Mutating a nanobody against an AsnC/Lrp ligand-binding domain

The target was a protein containing the ligand-binding domain of the AsnC/Lrp family of transcription regulators.

Target sequence: MAQAYVLLKVTPGYERNIVKELKDLPEVEDINELYGEWDIITKASVERIEDLDALLSEKMRKIEGVTLTSTMIVAEYKY

Starting nanobody sequence: QVQLQESGGGLVQPGGSLRLSCAASGTSDLRYLAGWYRQAPGKERELVASINRYGGTRYAESVEGRFTISRDNVKNTLYLQMNSLKPEDTAMYYCRDYRKNSWGQGTQVTVSS

Backbone model:
Amino acid sequence: MAQAYVLLKVTPGYERNIVKELKDLPEVEDINELYGEWDIITKASVERIEDLDALLSEKMRKIEGVTLTSTMIVAEYKY
Amino acid sequence: QVQLQESGGGLVQPGGSLRLSCAASGTSDLRYLAGWYRQAPGKERELVASINRYGGTRYAESVEGRFTISRDNVKNTLYLQMNSLKPEDTAMYYCRDYRKNSWGQGTQVTVSS
């Protein structure tokens, strides 16, 4: 299992539709709208790392109004 | 201690139905991303269905149209309605809490004439 946070920049006025479409993605655990440089952060879980690439390229980036994404894979680090 | 407990398995004839339940207790939480997996003898565990916090669902191709995942957030309970059961559906069925990456002990489903 791999988990990632995805930051999204969006075209102004598309926020509600983008959030609605993200909610329909079964890999999505959580969605938050943000103030600042980025507009939305979402957390997703996939079975394999290659499934994350498909989620990003085939689904998230295809949503109308998404202009940029940045992906941070969750590290499995123990102190 | 078991914090996810599956129930509702059993022996059923082909074409029959079963409803599986998974009750969460303690720190387990099925109100976020949660799912059902199954493992047949000699096979790897596979995803059957999942449901996200917002109600978005995913199904394995082999069960789509026959199985329905649902959840009761008040009871912190996950369900799997299994219709039109086939011998190929015979497996141990497991509940998963994705946030904790934890599993129940499983409930056996056997489809045999």

The site on the target centred on a stretch running from a helix (Lys23, Asp24) through a loop (Leu25, Pro26, Glu27, Val28) into a strand (Glu29, Asp30, Ile31). Met1, Gln3, Ser45 and Glu47 completed this largely acidic surface.

The binder was a nanobody of 113 residues, numbered here sequentially rather than by an antibody scheme. All structures were computed, and every effect described rests on a predicted rating of the interface, not on a measurement. Each trial was made from, and compared with, the current lead, which at first was the starting design.

Trial 1. Mutating the binder's Arg58 to Val and Arg96 to Trp gave a predicted loss. Arg58, in CDR2, had rested against the target's Pro26, while Arg96, in CDR3, had formed a salt bridge with the target's Glu47. The variant could not be placed reliably on the target. Removing the charge pair was a plausible cause, but the two mutations could not be judged separately.

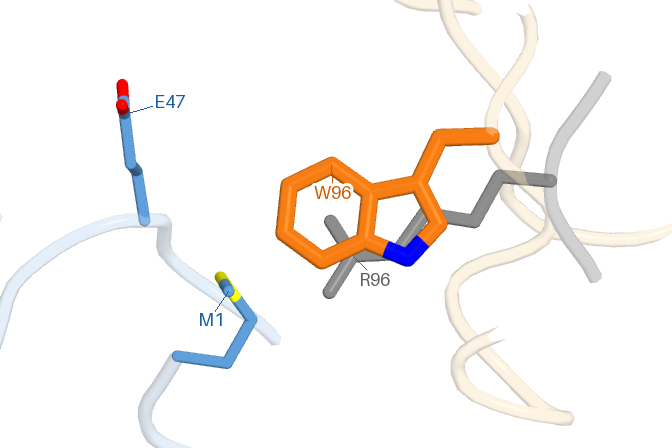
Arg96 to Trp near the target's Met1 and Glu47, with the old side chain in gray, the new one in orange and target residues in blue. Here and below, any dashes link polar atoms that lie close in one sampled model; the discussion ignores those that don't recur across predictions.

Trial 2. With Arg96 to Tyr alone, the nanobody was expected to be a weaker binder. Tyrosine can donate a hydrogen bond but has no positive charge to offer the target's Glu47. No dependable binding arrangement emerged, which suggested that a polar aromatic group was a poor substitute for arginine here.

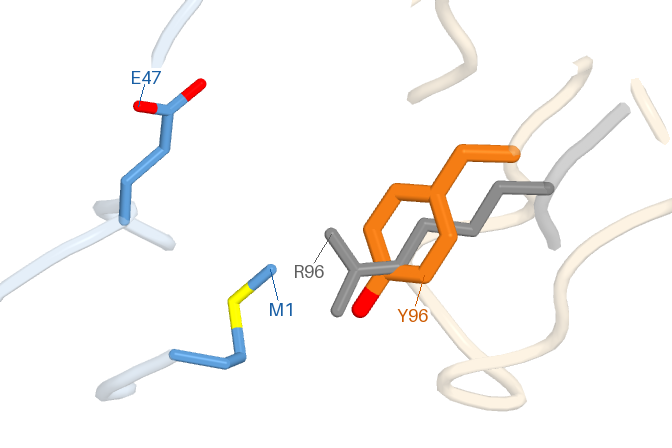
Arg96 to Tyr, shown with the target's Met1 and Glu47.

Trial 3. Arg96 to Pro also brought a predicted loss, and the position of the nanobody became uncertain. Proline could not form the salt bridge to the target's Glu47. It also restricts the backbone and lacks an amide hydrogen, so it may have disturbed the base of CDR3.

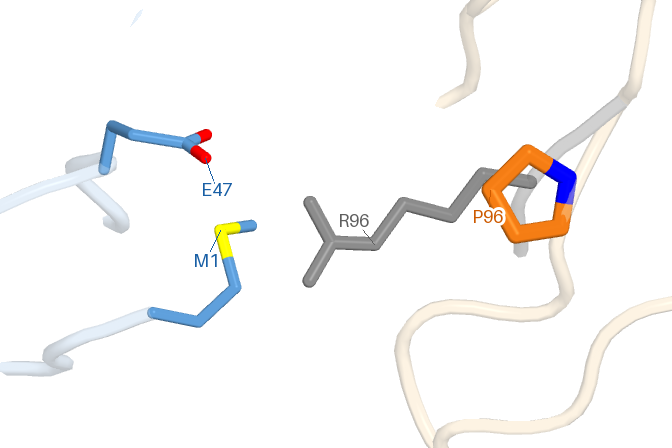
Arg96 to Pro beside target residues Met1 and Glu47.

Trial 4. Arg58 to Ser left predicted binding about the same. The small serine still lay against the target's Pro26, as the arginine had, so neither length nor positive charge appeared necessary for this contact. The current lead kept Arg58.

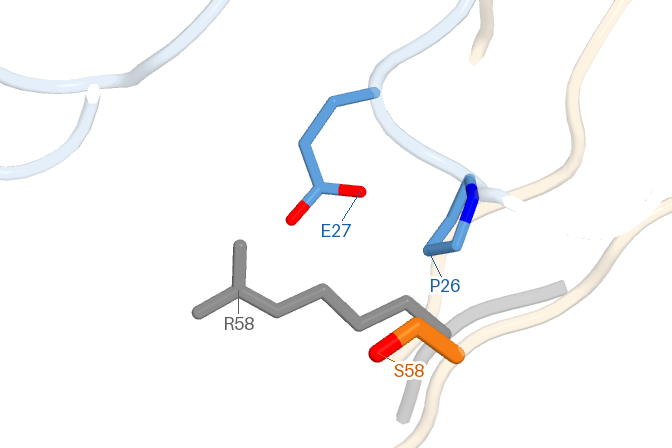
Arg58 to Ser, with the target's Pro26 and Glu27.

Trial 5. Leu33 to Arg, combined with Tyr54 to Asn, produced a variant expected to bind more weakly. Leu33, in CDR1, had leaned on the target's Glu29. Tyr54, in CDR2, had lain against the target's Lys23, Asp30 and Ile31, hydrogen bonding to Asp30 and the Ile31 backbone. Asparagine probably covered too little of that surface, but with two mutations and no reliable model of the complex, the cause remained open.

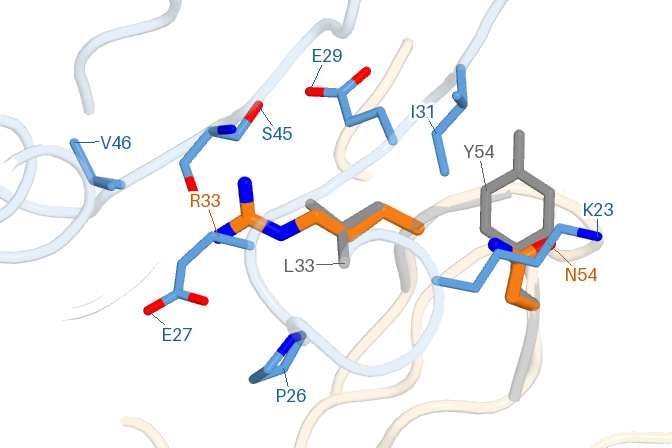
Tyr54 to Asn and Leu33 to Arg, laid onto the earlier design's pose near the target's Lys23, Pro26, Glu29, Ile31 and Ser45.

Trial 6. Lys100 to Ser made no real difference to predicted binding. Neither side chain at this CDR3 position kept a consistent contact with the target, so the charge was apparently dispensable even opposite an acidic site. The mutation was not carried forward.

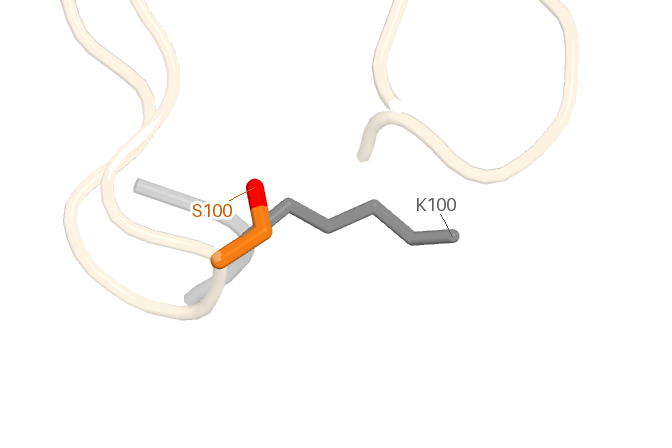
Lys100 to Ser, with no target residue close enough to be drawn.

Trial 7. A predicted loss followed from Arg96 to Leu. Leucine retained some of arginine's hydrocarbon bulk but had no polar tip to pair with the target's Glu47. The nanobody found no well-defined position, implying that hydrophobic bulk alone was insufficient.

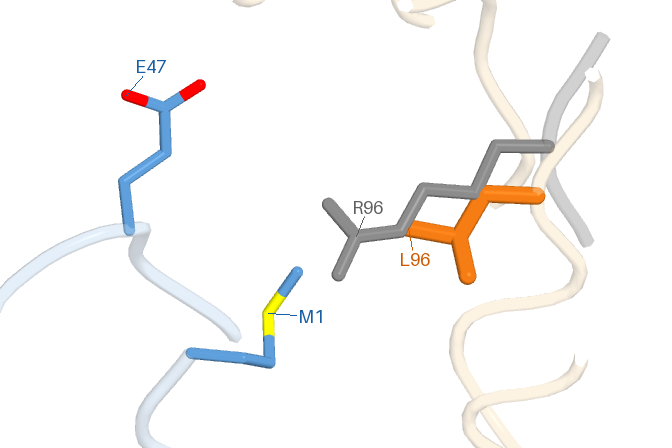
Arg96 to Leu next to the target's Met1 and Glu47.

Trial 8. The Tyr54 to His variant was expected to be a weaker binder. Histidine is aromatic and can form hydrogen bonds, but it is smaller than tyrosine. It may have been unable to cover the target's Lys23 while also reaching Asp30 and Ile31, although the modelled complex was too uncertain to confirm this.

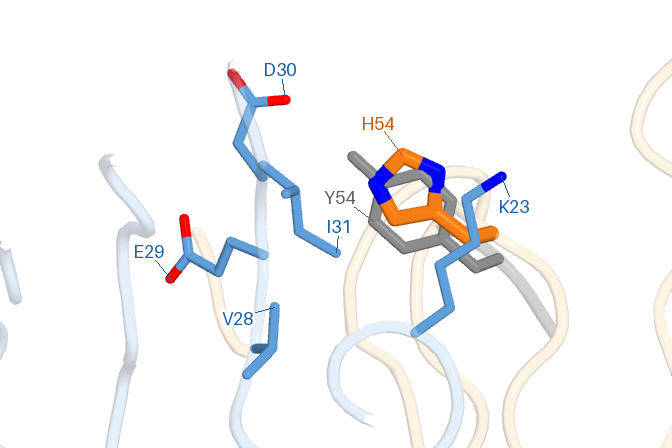
Tyr54 to His among the target's Lys23, Val28, Glu29, Asp30 and Ile31.

Trial 9. Changing Tyr54 to Gln led to a predicted loss, again without a trustworthy placement. Glutamine offered hydrogen-bonding groups on a flexible chain, with no broad ring to set against the target's Lys23, Asp30 and Ile31. Polarity by itself seemed not to be enough.

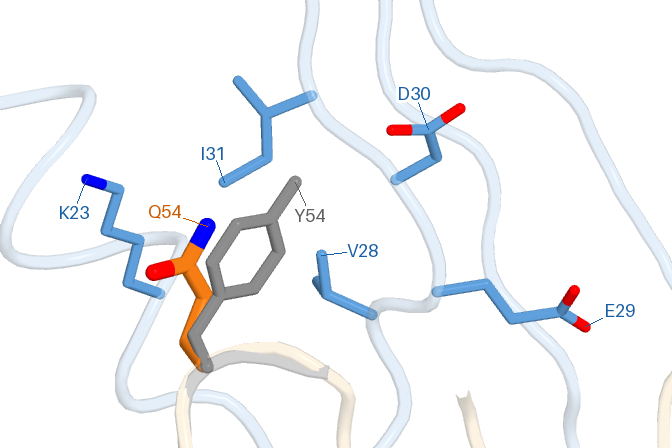
Tyr54 to Gln, laid onto the earlier design's pose beside the target's Lys23, Asp30 and Ile31.

Trial 10. Ser50 to Thr and Asn52 to Leu, both in CDR2, together gave a predicted loss. Ser50 had only grazed the target's Pro26. Asn52 had pressed against that proline and hydrogen bonded to the backbone of the target's Lys23, Leu25 and Val28. A leucine side chain cannot make such bonds, which made it the likelier reason that the complex became ill-defined, though neither mutation was tested alone.

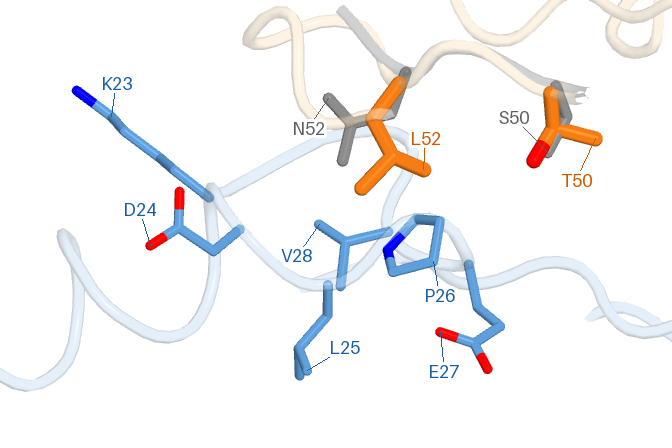
Asn52 to Leu and Ser50 to Thr, laid onto the earlier design's pose along target residues Lys23 to Val28.

Trial 11. Tyr98 to Glu was expected to weaken binding. The CDR3 tyrosine had rested on the target's Met1, an aromatic ring being a good partner for methionine. Glutamate removed that ring and put a negative charge near the target's Glu47. Either change could explain why no convincing complex was obtained.

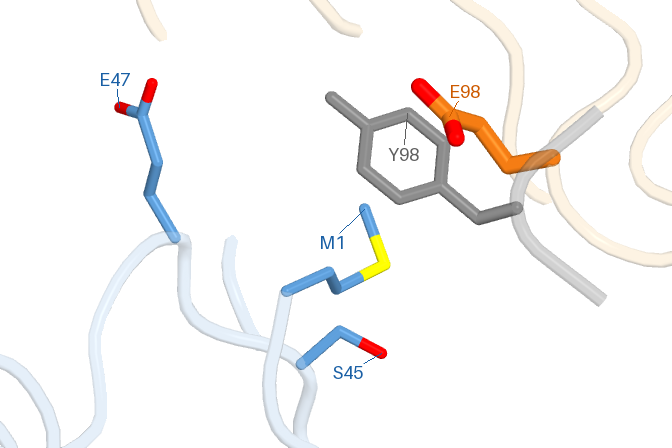
Tyr98 to Glu with target residues Met1, Ser45 and Glu47.

Trial 12. For Asn101 to Lys, the result was a predicted loss. This CDR3 asparagine had also touched the target's Met1, and the lysine variant had no settled position on the target. That modest contact did not readily explain the result, but extra positive charge was evidently no automatic advantage.

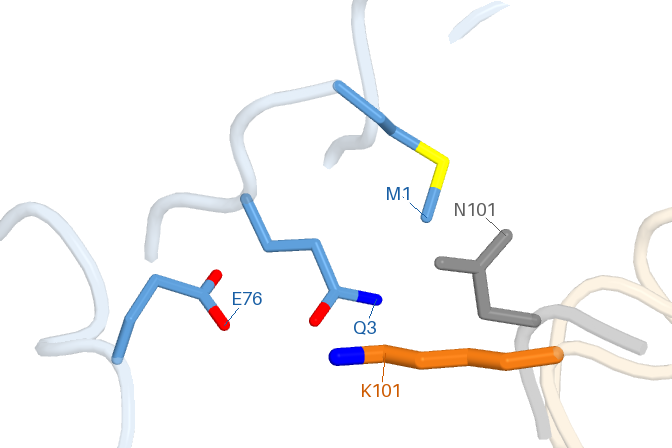
Asn101 to Lys near the target's Met1, Gln3 and Glu76.

Trial 13. Tyr54 to Phe yielded a nanobody expected to be a weaker binder, with an uncertain placement. Phenylalanine kept the ring and lacked only the hydroxyl, pointing to the importance of hydrogen bonding around the target's Asp30 and Ile31. Taken with the histidine and glutamine variants, this suggested that the position needed both the full ring and its polar tip.

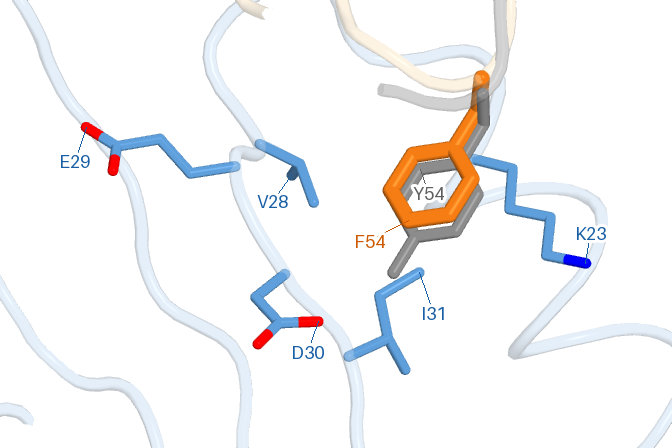
Tyr54 to Phe facing the target's Lys23, Asp30 and Ile31.

Trial 14. Arg96 to Lys resulted in a predicted loss. Lysine preserved the charge that had paired with the target's Glu47, yet the complex could not be modelled with confidence. Charge alone therefore did not account for the results at this position. Arginine's longer reach and broad, flat guanidinium group may have mattered too.

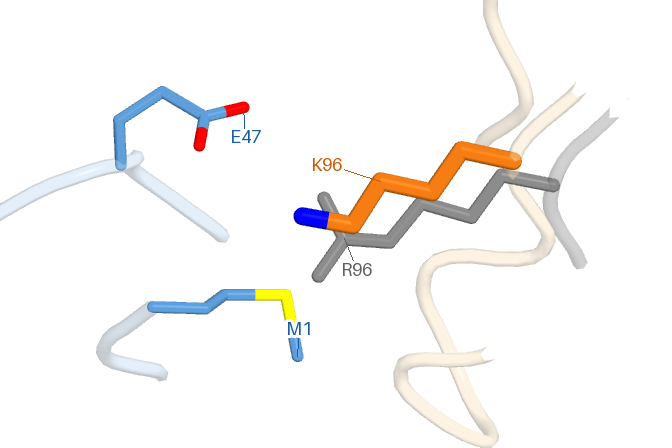
Arg96 to Lys alongside the target's Met1 and Glu47.

Trial 15. Leu33 to Lys, together with Thr57 to Leu, gave a predicted gain. Lys33 kept the leucine's contact with the target's Glu29 and added hydrogen bonds to the side chain and backbone of the target's Ser45. Lysine suits such a spot because its hydrocarbon stem can lie along a neighbour while its amino group reaches oxygen atoms. Position 57, in CDR2, merely brushed the target's Pro26 both before and after. The contacts pointed to Lys33, but no variant isolated its effect. Both mutations entered the current lead.

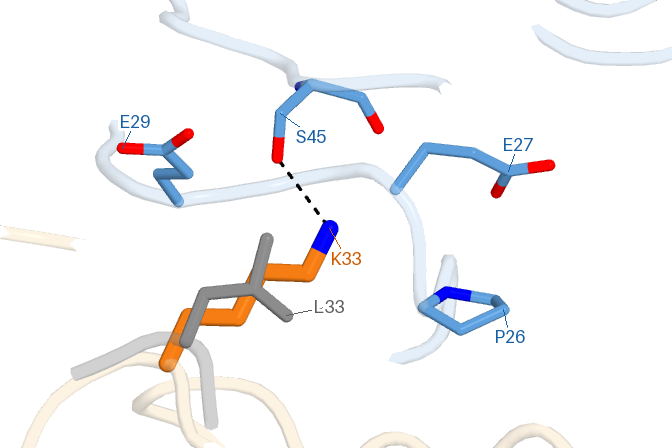
Leu33 to Lys with the target's Pro26, Glu27, Glu29 and Ser45.

Trial 16. With Arg58 to Tyr, the nanobody was expected to be a much stronger binder. Tyrosine lay against the target's Pro26, as arginine and serine had, but an aromatic face is a particularly good match for a proline ring. The binder's Lys33 also gained a hydrogen bond to the Pro26 backbone, hinting at a closer fit around the loop. This variant became the current lead.

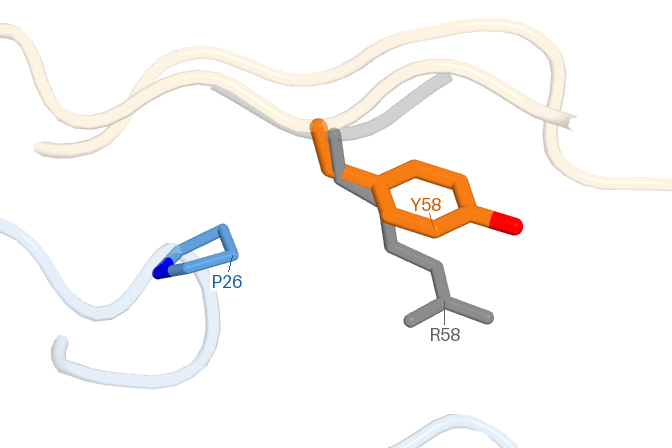
Arg58 to Tyr beside the target's Pro26.

Trial 17. Ser50 to Lys caused a large predicted loss. The lysine made fuller contact with the target's Pro26 than serine had. Elsewhere, the binder's Tyr32 gained contact and a hydrogen bond with the target's Glu29, while Lys33 formed a salt bridge to Glu29 and lost its bond to the target's Ser45 backbone. The long side chain may have crowded the interface and displaced its neighbours. The added contacts did not amount to a better predicted fit, and Ser50 stayed.

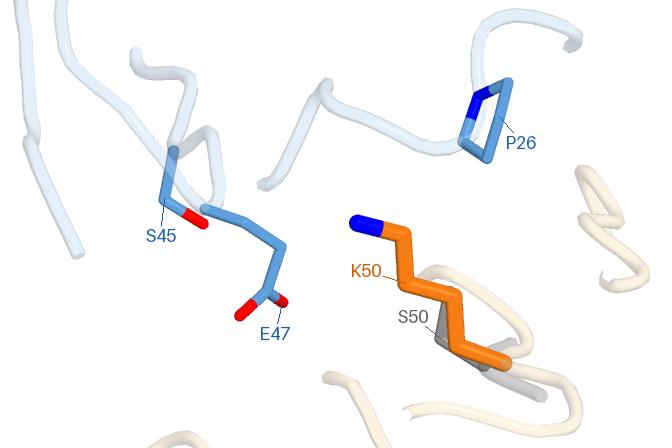
Ser50 to Lys near the target's Pro26, Ser45 and Glu47.

Trial 18. The variant with Asn52 to Trp and Tyr54 to Lys was expected to be a far weaker binder, and it could not be positioned reliably. Tryptophan was probably too bulky to reproduce the asparagine's bonds to the backbone of the target's Lys23, Leu25 and Val28. Lysine removed the ring that had lain against Lys23, Asp30 and Ile31, along with the tyrosine's bond to the Ile31 backbone. The share of each mutation was unknown.

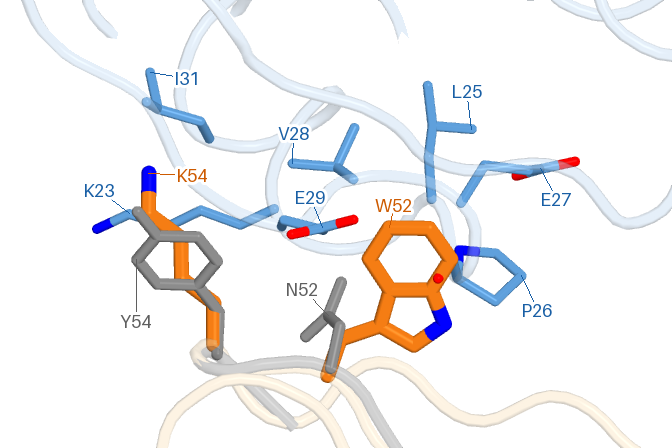
Asn52 to Trp and Tyr54 to Lys, laid onto the earlier design's pose near the target's Lys23, Leu25, Pro26, Val28 and Ile31.

Trial 19. Gly56 to Ala produced a predicted gain. This CDR2 glycine had only skimmed the target's Lys23, Asp24 and Pro26, whereas alanine sat against Asp24. The added methyl group probably filled a small gap at the end of the target's helix and may also have steadied the binder's loop. The mutation was kept.

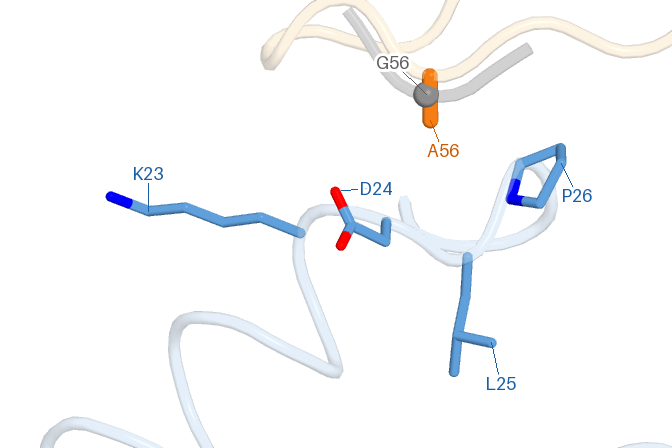
Gly56 to Ala with the target's Lys23, Asp24, Leu25 and Pro26.

The best design overall carried Leu33 to Lys, Gly56 to Ala, Thr57 to Leu and Arg58 to Tyr. It was expected to be a much stronger binder than the starting nanobody, and its interface was predicted with confidence.

Final nanobody sequence: QVQLQESGGGLVQPGGSLRLSCAASGTSDLRYKAGWYRQAPGKERELVASINRYGALYYAESVEGRFTISRDNVKNTLYLQMNSLKPEDTAMYYCRDYRKNSWGQGTQVTVSS

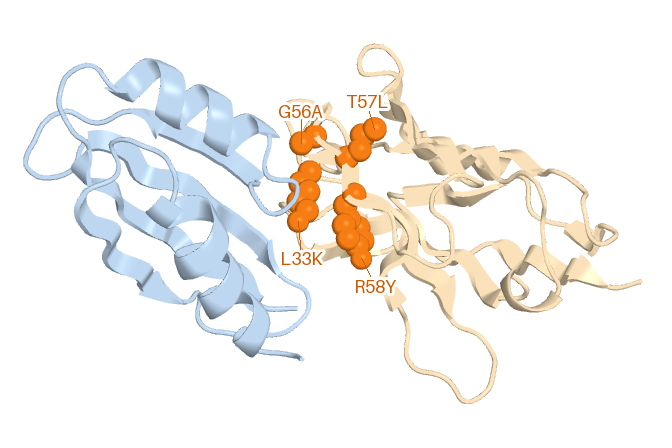
The whole final complex, with the target in pale blue, the binder in pale orange and the side chains that differ from the start as orange spheres.

Against this target, the predictions favored a close fit of CDR2 around the Pro26 loop. That meant a small amide at binder position 52 to bond with the loop's backbone, an aromatic ring at 58 against the proline, and a methyl group at 56 against the target's Asp24. Position 54 called for tyrosine, with both ring and hydroxyl, beside the binder's Arg53, which formed a salt bridge with the target's Asp30. Lysine at 33, introduced alongside Leu57, linked the target's Pro26, Glu29 and Ser45.

On the other side of the site, the framework residues Tyr37 and Leu47 met the target's Glu47, with Tyr37 supplying a hydrogen bond. The binder's Tyr98 and Arg96 lay against the target's Met1. Arginine was preferred to every replacement tried at 96, although its original salt bridge was not among the final contacts.

The predictions argued against replacing Tyr54 or Arg96, even conservatively, and against glutamate at 98 or lysine at 50 or 101. Larger hydrophobic residues at 52 also fared poorly, though they were tried only alongside other mutations. Despite the target's acidity, the predictions favored side chains of the right shape and reach over the simple addition of positive charge.